Mutating a nanobody against a DNA-binding response regulator

The target is a DNA-binding response regulator from Cytophagales: MTAPLSPVRCFIIDDELPARQLIEKFVSRVPFLELIGTCDNAVDALFQVQQLKPSLIFLDVEMPEMTGFEFLRLLPTPKPEVIMVTAFPHYAVEGFEHQVTDYLLKPVSFERFMRAINKATGNRSFSQEAPTPTPPIVSPSPEPAPEHTDFILIKEDKKLIKVVPEEIVFIEGMKDYLKIHLPGRVLVTHMTMLKIEAMLPAALFLRVNRSYIVRKRAIQEIDGNVITTTDGKKVPIGVTFRESVMETLRKNRS

The starting nanobody, numbered sequentially along its chain, is: QVQLVESGGGLVQPGGSLRLSCAASGFDDPDLRPLILGWFRQAPGQGLEAVAAIILFLGTLYYADSVKGRFTISRDNSKNTLYLQMNSLRAEDTAVYYCAALVEDLARGGQLQAYWGQGTLVTVSS

This is the structural model for those sequences.
Amino acid sequence: MTAPLSPVRCFIIDDELPARQLIEKFVSRVPFLELIGTCDNAVDALFQVQQLKPSLIFLDVEMPEMTGFEFLRLLPTPKPEVIMVTAFPHYAVEGFEHQVTDYLLKPVSFERFMRAINKATGNRSFSQEAPTPTPPIVSPSPEPAPEHTDFILIKEDKKLIKVVPEEIVFIEGMKDYLKIHLPGRVLVTHMTMLKIEAMLPAALFLRVNRSYIVRKRAIQEIDGNVITTTDGKKVPIGVTFRESVMETLRKNRS
Amino acid sequence: QVQLVESGGGLVQPGGSLRLSCAASGFDDPDLRPLILGWFRQAPGQGLEAVAAIILFLGTLYYADSVKGRFTISRDNSKNTLYLQMNSLRAEDTAVYYCAALVEDLARGGQLQAYWGQGTLVTVSS
């Protein structure tokens, strides 16, 4: 698949000169991107974006007088693709609520920049073709330290909660949040099913429904299209998921 | 229709003061919701820059660093008028000053529209 040769018109908004210059340098290395402007404040940026109508915006989260999230609400129609740029990891979690194209943590590497660009321009490049869903981006990380209990950090309210994946029974997706079911406790976090699936060890978990992920070892019984978990809860298997669920369970025979 | 008309420009000595006014009309349409009201300027050979703004939907003000402490933006809702009080004027403040509004058009699905005045010249020289 190829990006169109027509330039993607992009705009950079960041109040810090070194951050703007880094993104400018990366843009100059990509032949199908055209930088049509930069701004160091949100007021100038809103008026210029209205006039210039870029296709792609690199947007700092923290700006004087207006946050990047407040700026997002004022984007013209049709809305450009937005890549948020921040020094703070917690904004990446909250950014899913605003449905931006991607989220870059400073300092931005060229590899991460290109992945975000491919996501932003790939969607536009495929407007006449059905886009292929990108599989979860859990690439193998560097080999982890051996035999320690792995954990993930889940934001509940304003706290980070340490969760051991082996303690999770199942995860239930709701409209705006997830319920993570542990023995004797349910954690509620603002996160997508796609995101939590990418954070979990793929070998231990199975997506069984658009709204359910279950830990494989927590499956006690399957009766028809219903899983009973080890804590007695019932989890439905989606019709389109049944074949992959049953194939995965065959592979787990001892 | 939305119109913005500036007045109050002119020639002034360094260290002097001017007060710019922007009379707004056409904002009584209930489908038009102003979001930002501001002053921009363009000096000879330079690009357009934001000088000061009222960010109505946040209740905050913006000032460019070059004018902080010298310029004050204000609004009189009863007269639909935006003001820029410019004190301690310097030669580098010489520019055409434009009143601007960023407006949400609810009848067009919330599309944003920018409206500009025709500008008023401020010259700071001895």

Every structure and binding effect here is a computed prediction, not a measurement.

What happens when the nanobody takes Tyr62Glu and Leu112Asn together? Tyr62, in CDR2, rests against the target's Asn41, Val43 and Glu65, while Leu112, in CDR3, meets target Leu74.

Prediction: Affinity falls sharply, and the starting design remains the running best. The mutant cannot be placed reliably on the target. Both mutations trade packing surface for polar groups, so either could be responsible.

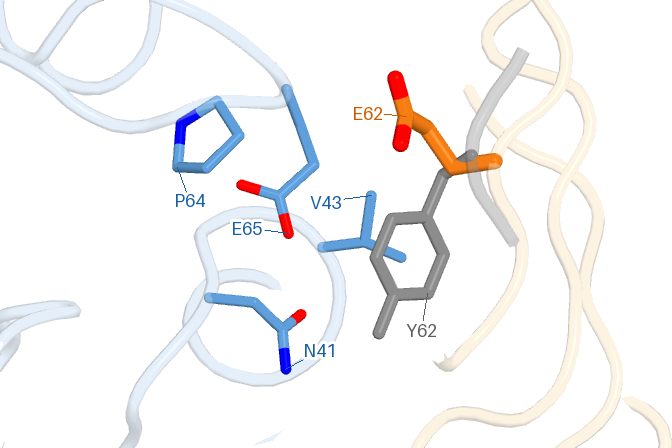
Tyr62Glu near target Asn41, Val43, Pro64 and Glu65, with the old side chain gray, the new one orange and target residues blue. Dashes in these pictures mark polar contacts in a single prediction; the text follows the consensus of the predictions, so the two can differ.

What does Ile55Arg do in CDR2, where isoleucine packs against target Val43 and Met66?

Prediction: The mutant scores far below the running best. No dependable binding mode emerges, probably because a long, charged side chain suits these nonpolar neighbours poorly.

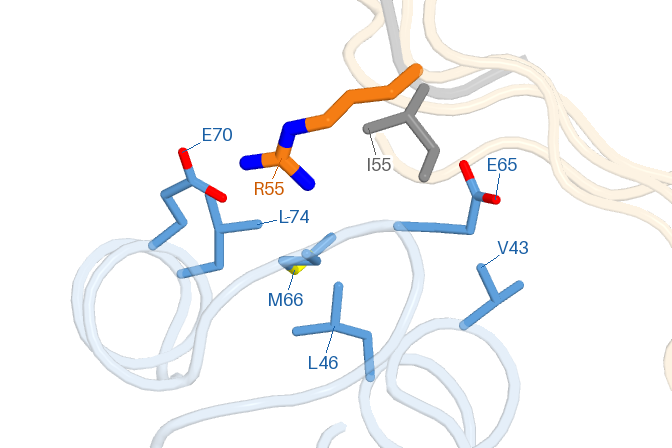
Ile55Arg laid onto the earlier pose, with target Val43, Glu65, Met66 and Glu70.

How about Phe57Leu? This CDR2 ring lies against target Met66 and Leu74.

Prediction: The mutant is expected to bind worse, and Phe57 stays. Its placement on the target is uncertain. Leucine is still hydrophobic, which suggests that the ring's size or flat shape matters too.

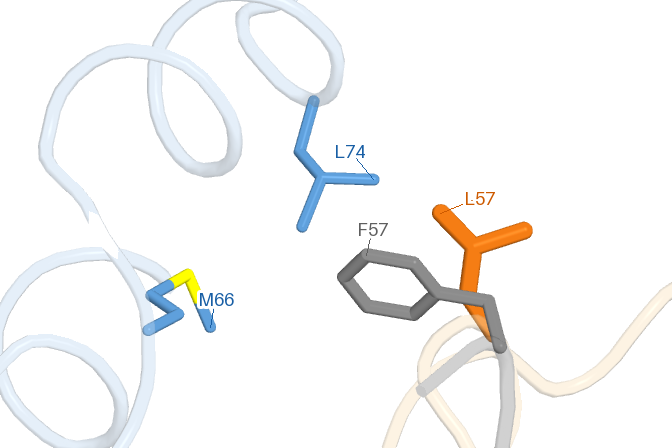
Phe57Leu beside target Met66 and Leu74.

What follows from Leu56Val, at a CDR2 position with no steady target contact?

Prediction: Affinity is about unchanged, and the mutation is not kept. Valine makes no lasting contact either, so there is probably little to gain or lose.

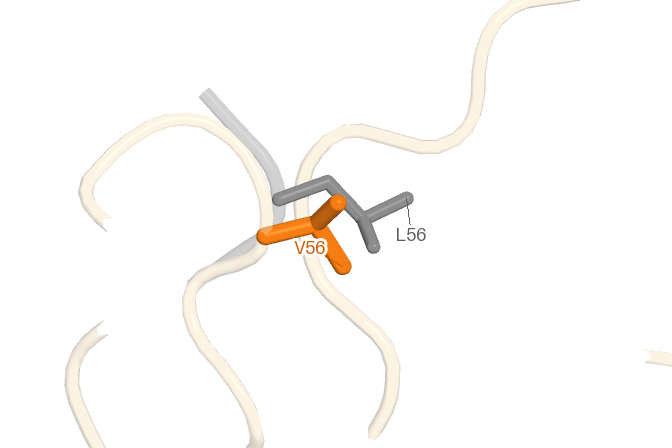
Leu56Val, with no target residue near enough to draw.

And Gln113Pro in CDR3, where glutamine only grazes target Gln50?

Prediction: The mutant scores above the starting design and becomes the running best. Proline brushes Gln50 just as lightly, so contacts do not explain the gain. An effect on the loop's shape is possible.

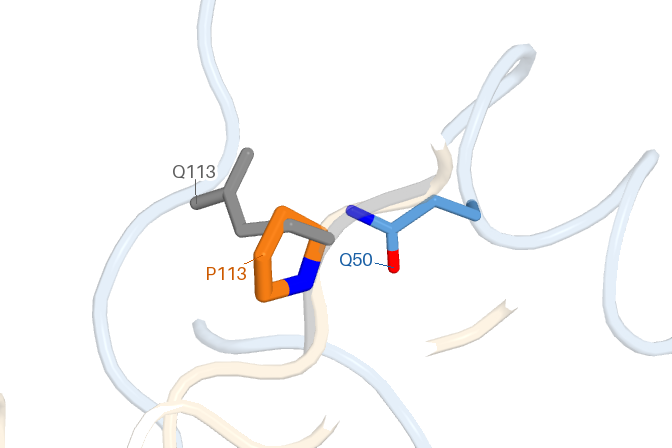
Gln113Pro near target Gln50, with the old binder laid onto the new pose.

What about removing a CDR3 charge with Arg108Leu? The arginine has no consistent partner on the target.

Prediction: The mutant scores about level with the running best, which keeps Arg108. The nanobody shifts on the target, but leucine finds no steady partner either, suggesting that this side chain contributes little.

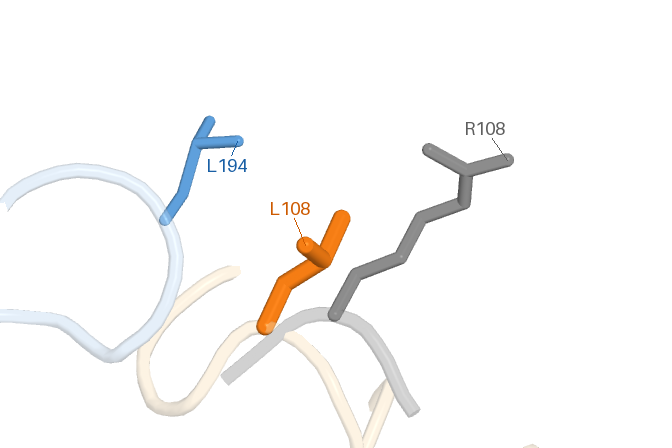
Arg108Leu near target Leu194, with the old binder laid onto the new pose.

How do Phe57Asn and Leu58Tyr fare together in CDR2? Phe57 covers target Met66 and Leu74, and Leu58 leans on target Met66 and Glu70.

Prediction: Affinity falls steeply, and neither mutation is kept. The mutant has no convincing pose. Losing the ring at 57 is a plausible cause, given Phe57Leu, but tyrosine's share cannot be separated.

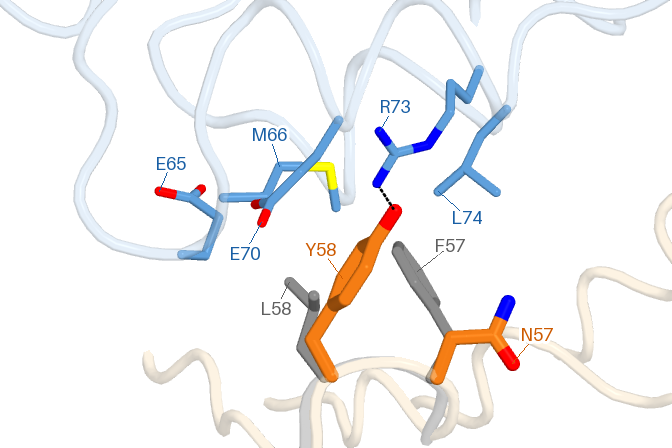
Phe57Asn and Leu58Tyr with target Glu65, Met66, Glu70, Arg73 and Leu74.

What does Leu58Asn do alone, replacing that same leucine against target Met66 and Glu70?

Prediction: Affinity rises, and the running best now carries Leu58Asn with Gln113Pro. Asn58 forms a hydrogen bond to the backbone of target Glu65. A small amide probably suits this spot, among acidic residues and an accessible backbone, better than a hydrocarbon does.

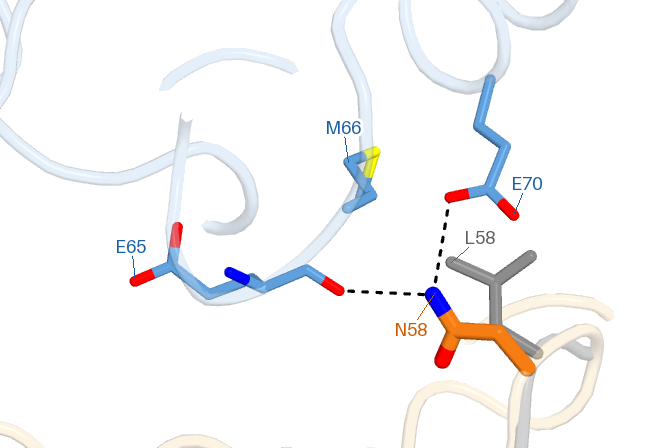
Leu58Asn beside target Glu65, Met66 and Glu70.

What would the same amide do at position 55, as Ile55Asn? In the running best, Ile55 touches target Val43, Glu65 and Met66.

Prediction: This mutant is expected to bind much worse, and Ile55 stays. No reliable pose is found. Since neutral asparagine and charged arginine both do badly, lost hydrophobic packing is the likely common cause.

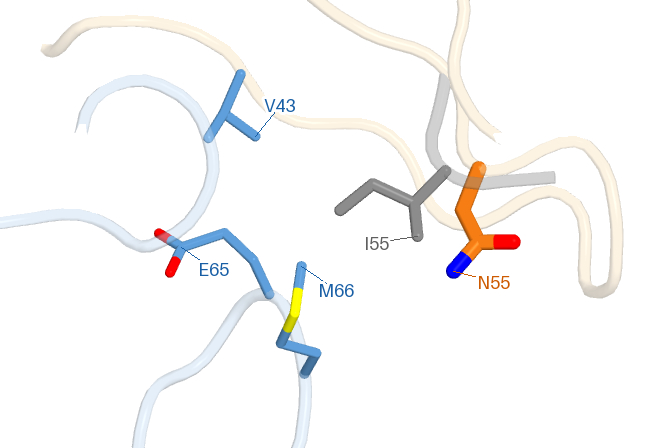
Ile55Asn laid onto the earlier pose, with target Val43, Glu65 and Met66.

What comes of adding a charge with Gly59Asp? This CDR2 glycine makes no sustained contact with the target.

Prediction: Affinity hardly moves, and the running best stands. The pose shifts, but aspartate gains no stable contact, which may be why its charge is tolerated.

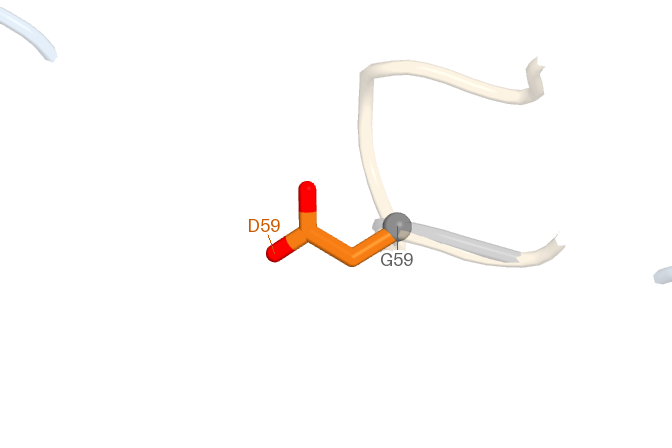
Gly59Asp, with the old binder laid onto the new pose and no target residue near enough to draw.

How does a longer side chain fare in Ala101Met? This CDR3 alanine only just reaches target Phe47.

Prediction: The mutant scores below the running best and is set aside. Methionine's contact with Phe47 is equally marginal, leaving the loss unexplained. Its bulk might disturb the nanobody's own packing.

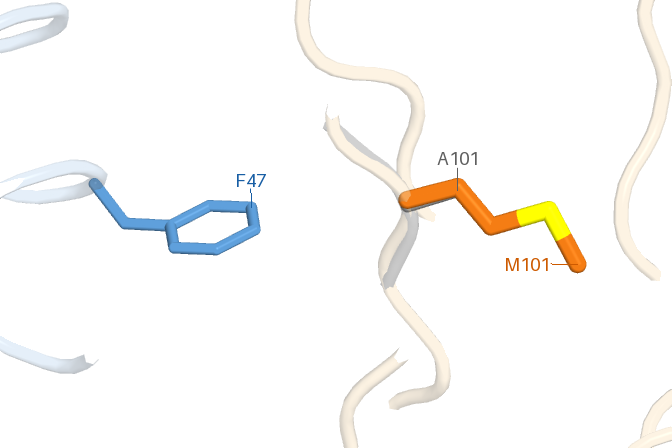
Ala101Met beside target Phe47.

What happens with Ile55Val and Tyr62Arg together in CDR2? Ile55 sits against target Val43, Glu65 and Met66. Tyr62 contacts target Asn41, Val43 and Glu65, and now also hydrogen-bonds to Asn41.

Prediction: Affinity falls a long way, and both mutations are dropped. The binding mode becomes uncertain. Valine shortens one packing side chain and arginine replaces an aromatic ring with a charge, so either may loosen the fit around target Val43.

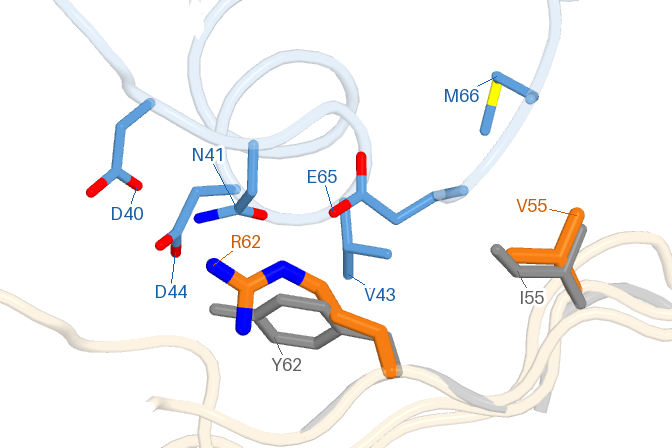
Ile55Val and Tyr62Arg laid onto the earlier pose, with target Asn41, Val43, Glu65 and Met66.

And Leu102Pro with Leu112Phe in CDR3? Leu102 rests on target Phe47, while Leu112 touches target Leu74 and makes a backbone hydrogen bond to target Gln50.

Prediction: The pair scores far below the running best and is discarded. The mutant cannot be positioned with confidence. Proline may distort the backbone or phenylalanine may crowd the interface, but neither is tested alone.

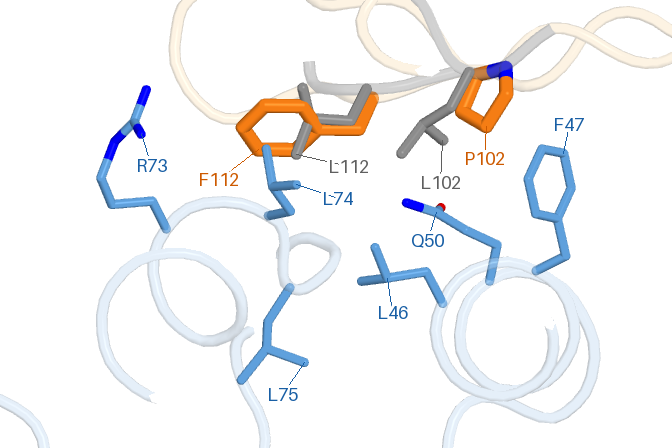
Leu102Pro and Leu112Phe laid onto the earlier pose, with target Leu46, Phe47, Gln50 and Leu74.

What do Leu35Arg and Pro113Phe do together? Leu35, in CDR1, skims target Leu74, and Pro113, in CDR3, has no steady target contact in the running best.

Prediction: The mutant is expected to bind better and becomes the running best. Arg35 packs against target Leu74, perhaps through the hydrocarbon part of its long side chain, and Phe113 lightly touches target Gln50. Elsewhere, the nanobody's Ala50 gains packing against target Val43, and its Ala114 against target Gln50. The interface may settle more closely, though neither mutation can be credited alone.

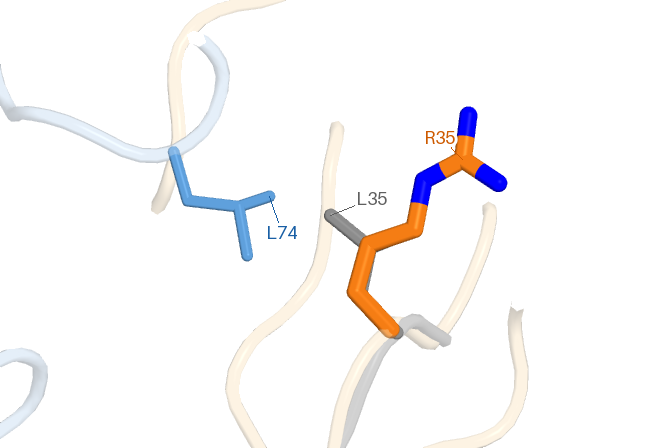
Leu35Arg beside target Leu74, with the old binder laid onto the new pose.

The best design overall carries Leu35Arg, Leu58Asn and Gln113Phe relative to the start. It is predicted to bind far better than the starting nanobody, with moderate confidence in its modelled interface.

Its sequence is: QVQLVESGGGLVQPGGSLRLSCAASGFDDPDLRPRILGWFRQAPGQGLEAVAAIILFNGTLYYADSVKGRFTISRDNSKNTLYLQMNSLRAEDTAVYYCAALVEDLARGGQLFAYWGQGTLVTVSS

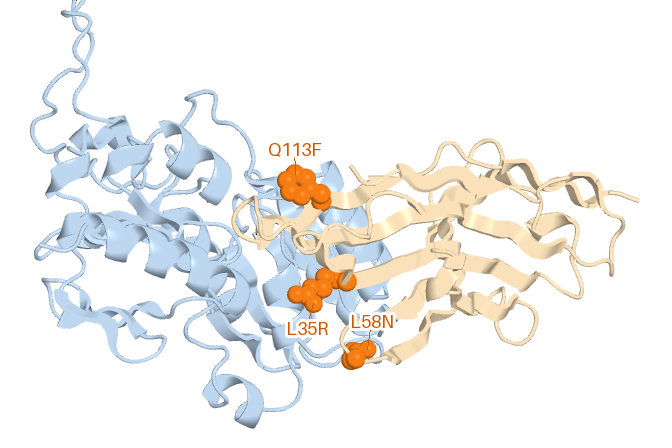
The final complex, with the target pale blue, the nanobody pale orange and side chains that differ from the start as orange spheres.

What, then, does this target want from a binder? The predictions favor hydrophobic cover for its Val43, Phe47, Met66 and Leu74. In the nanobody's CDR2, that means isoleucine at 55 and the phenylalanine ring at 57, both supported by single mutations. Aromatic Tyr62, which also hydrogen-bonds to target Asn41, and aliphatic Leu102 and Leu112 look worth keeping, though they are changed only in pairs. The nanobody's Ile36, Phe40, Ala100, Ala114 and Trp116 gather around target Phe47, while its Ala50 and Ala53 meet target Val43, with Ala50 adding a backbone hydrogen bond to target Asp44. These positions are untested.

At 58, the predictions favor a small polar amide, which in the final model hydrogen-bonds to target Glu70 and the backbone of target Glu65. They also favor Arg35 and Phe113 as a pair, and are indifferent to the mutations tried at 56, 59 and 108. They argue against polar or charged side chains at 55, giving up the ring at 57, and methionine's bulk at 101.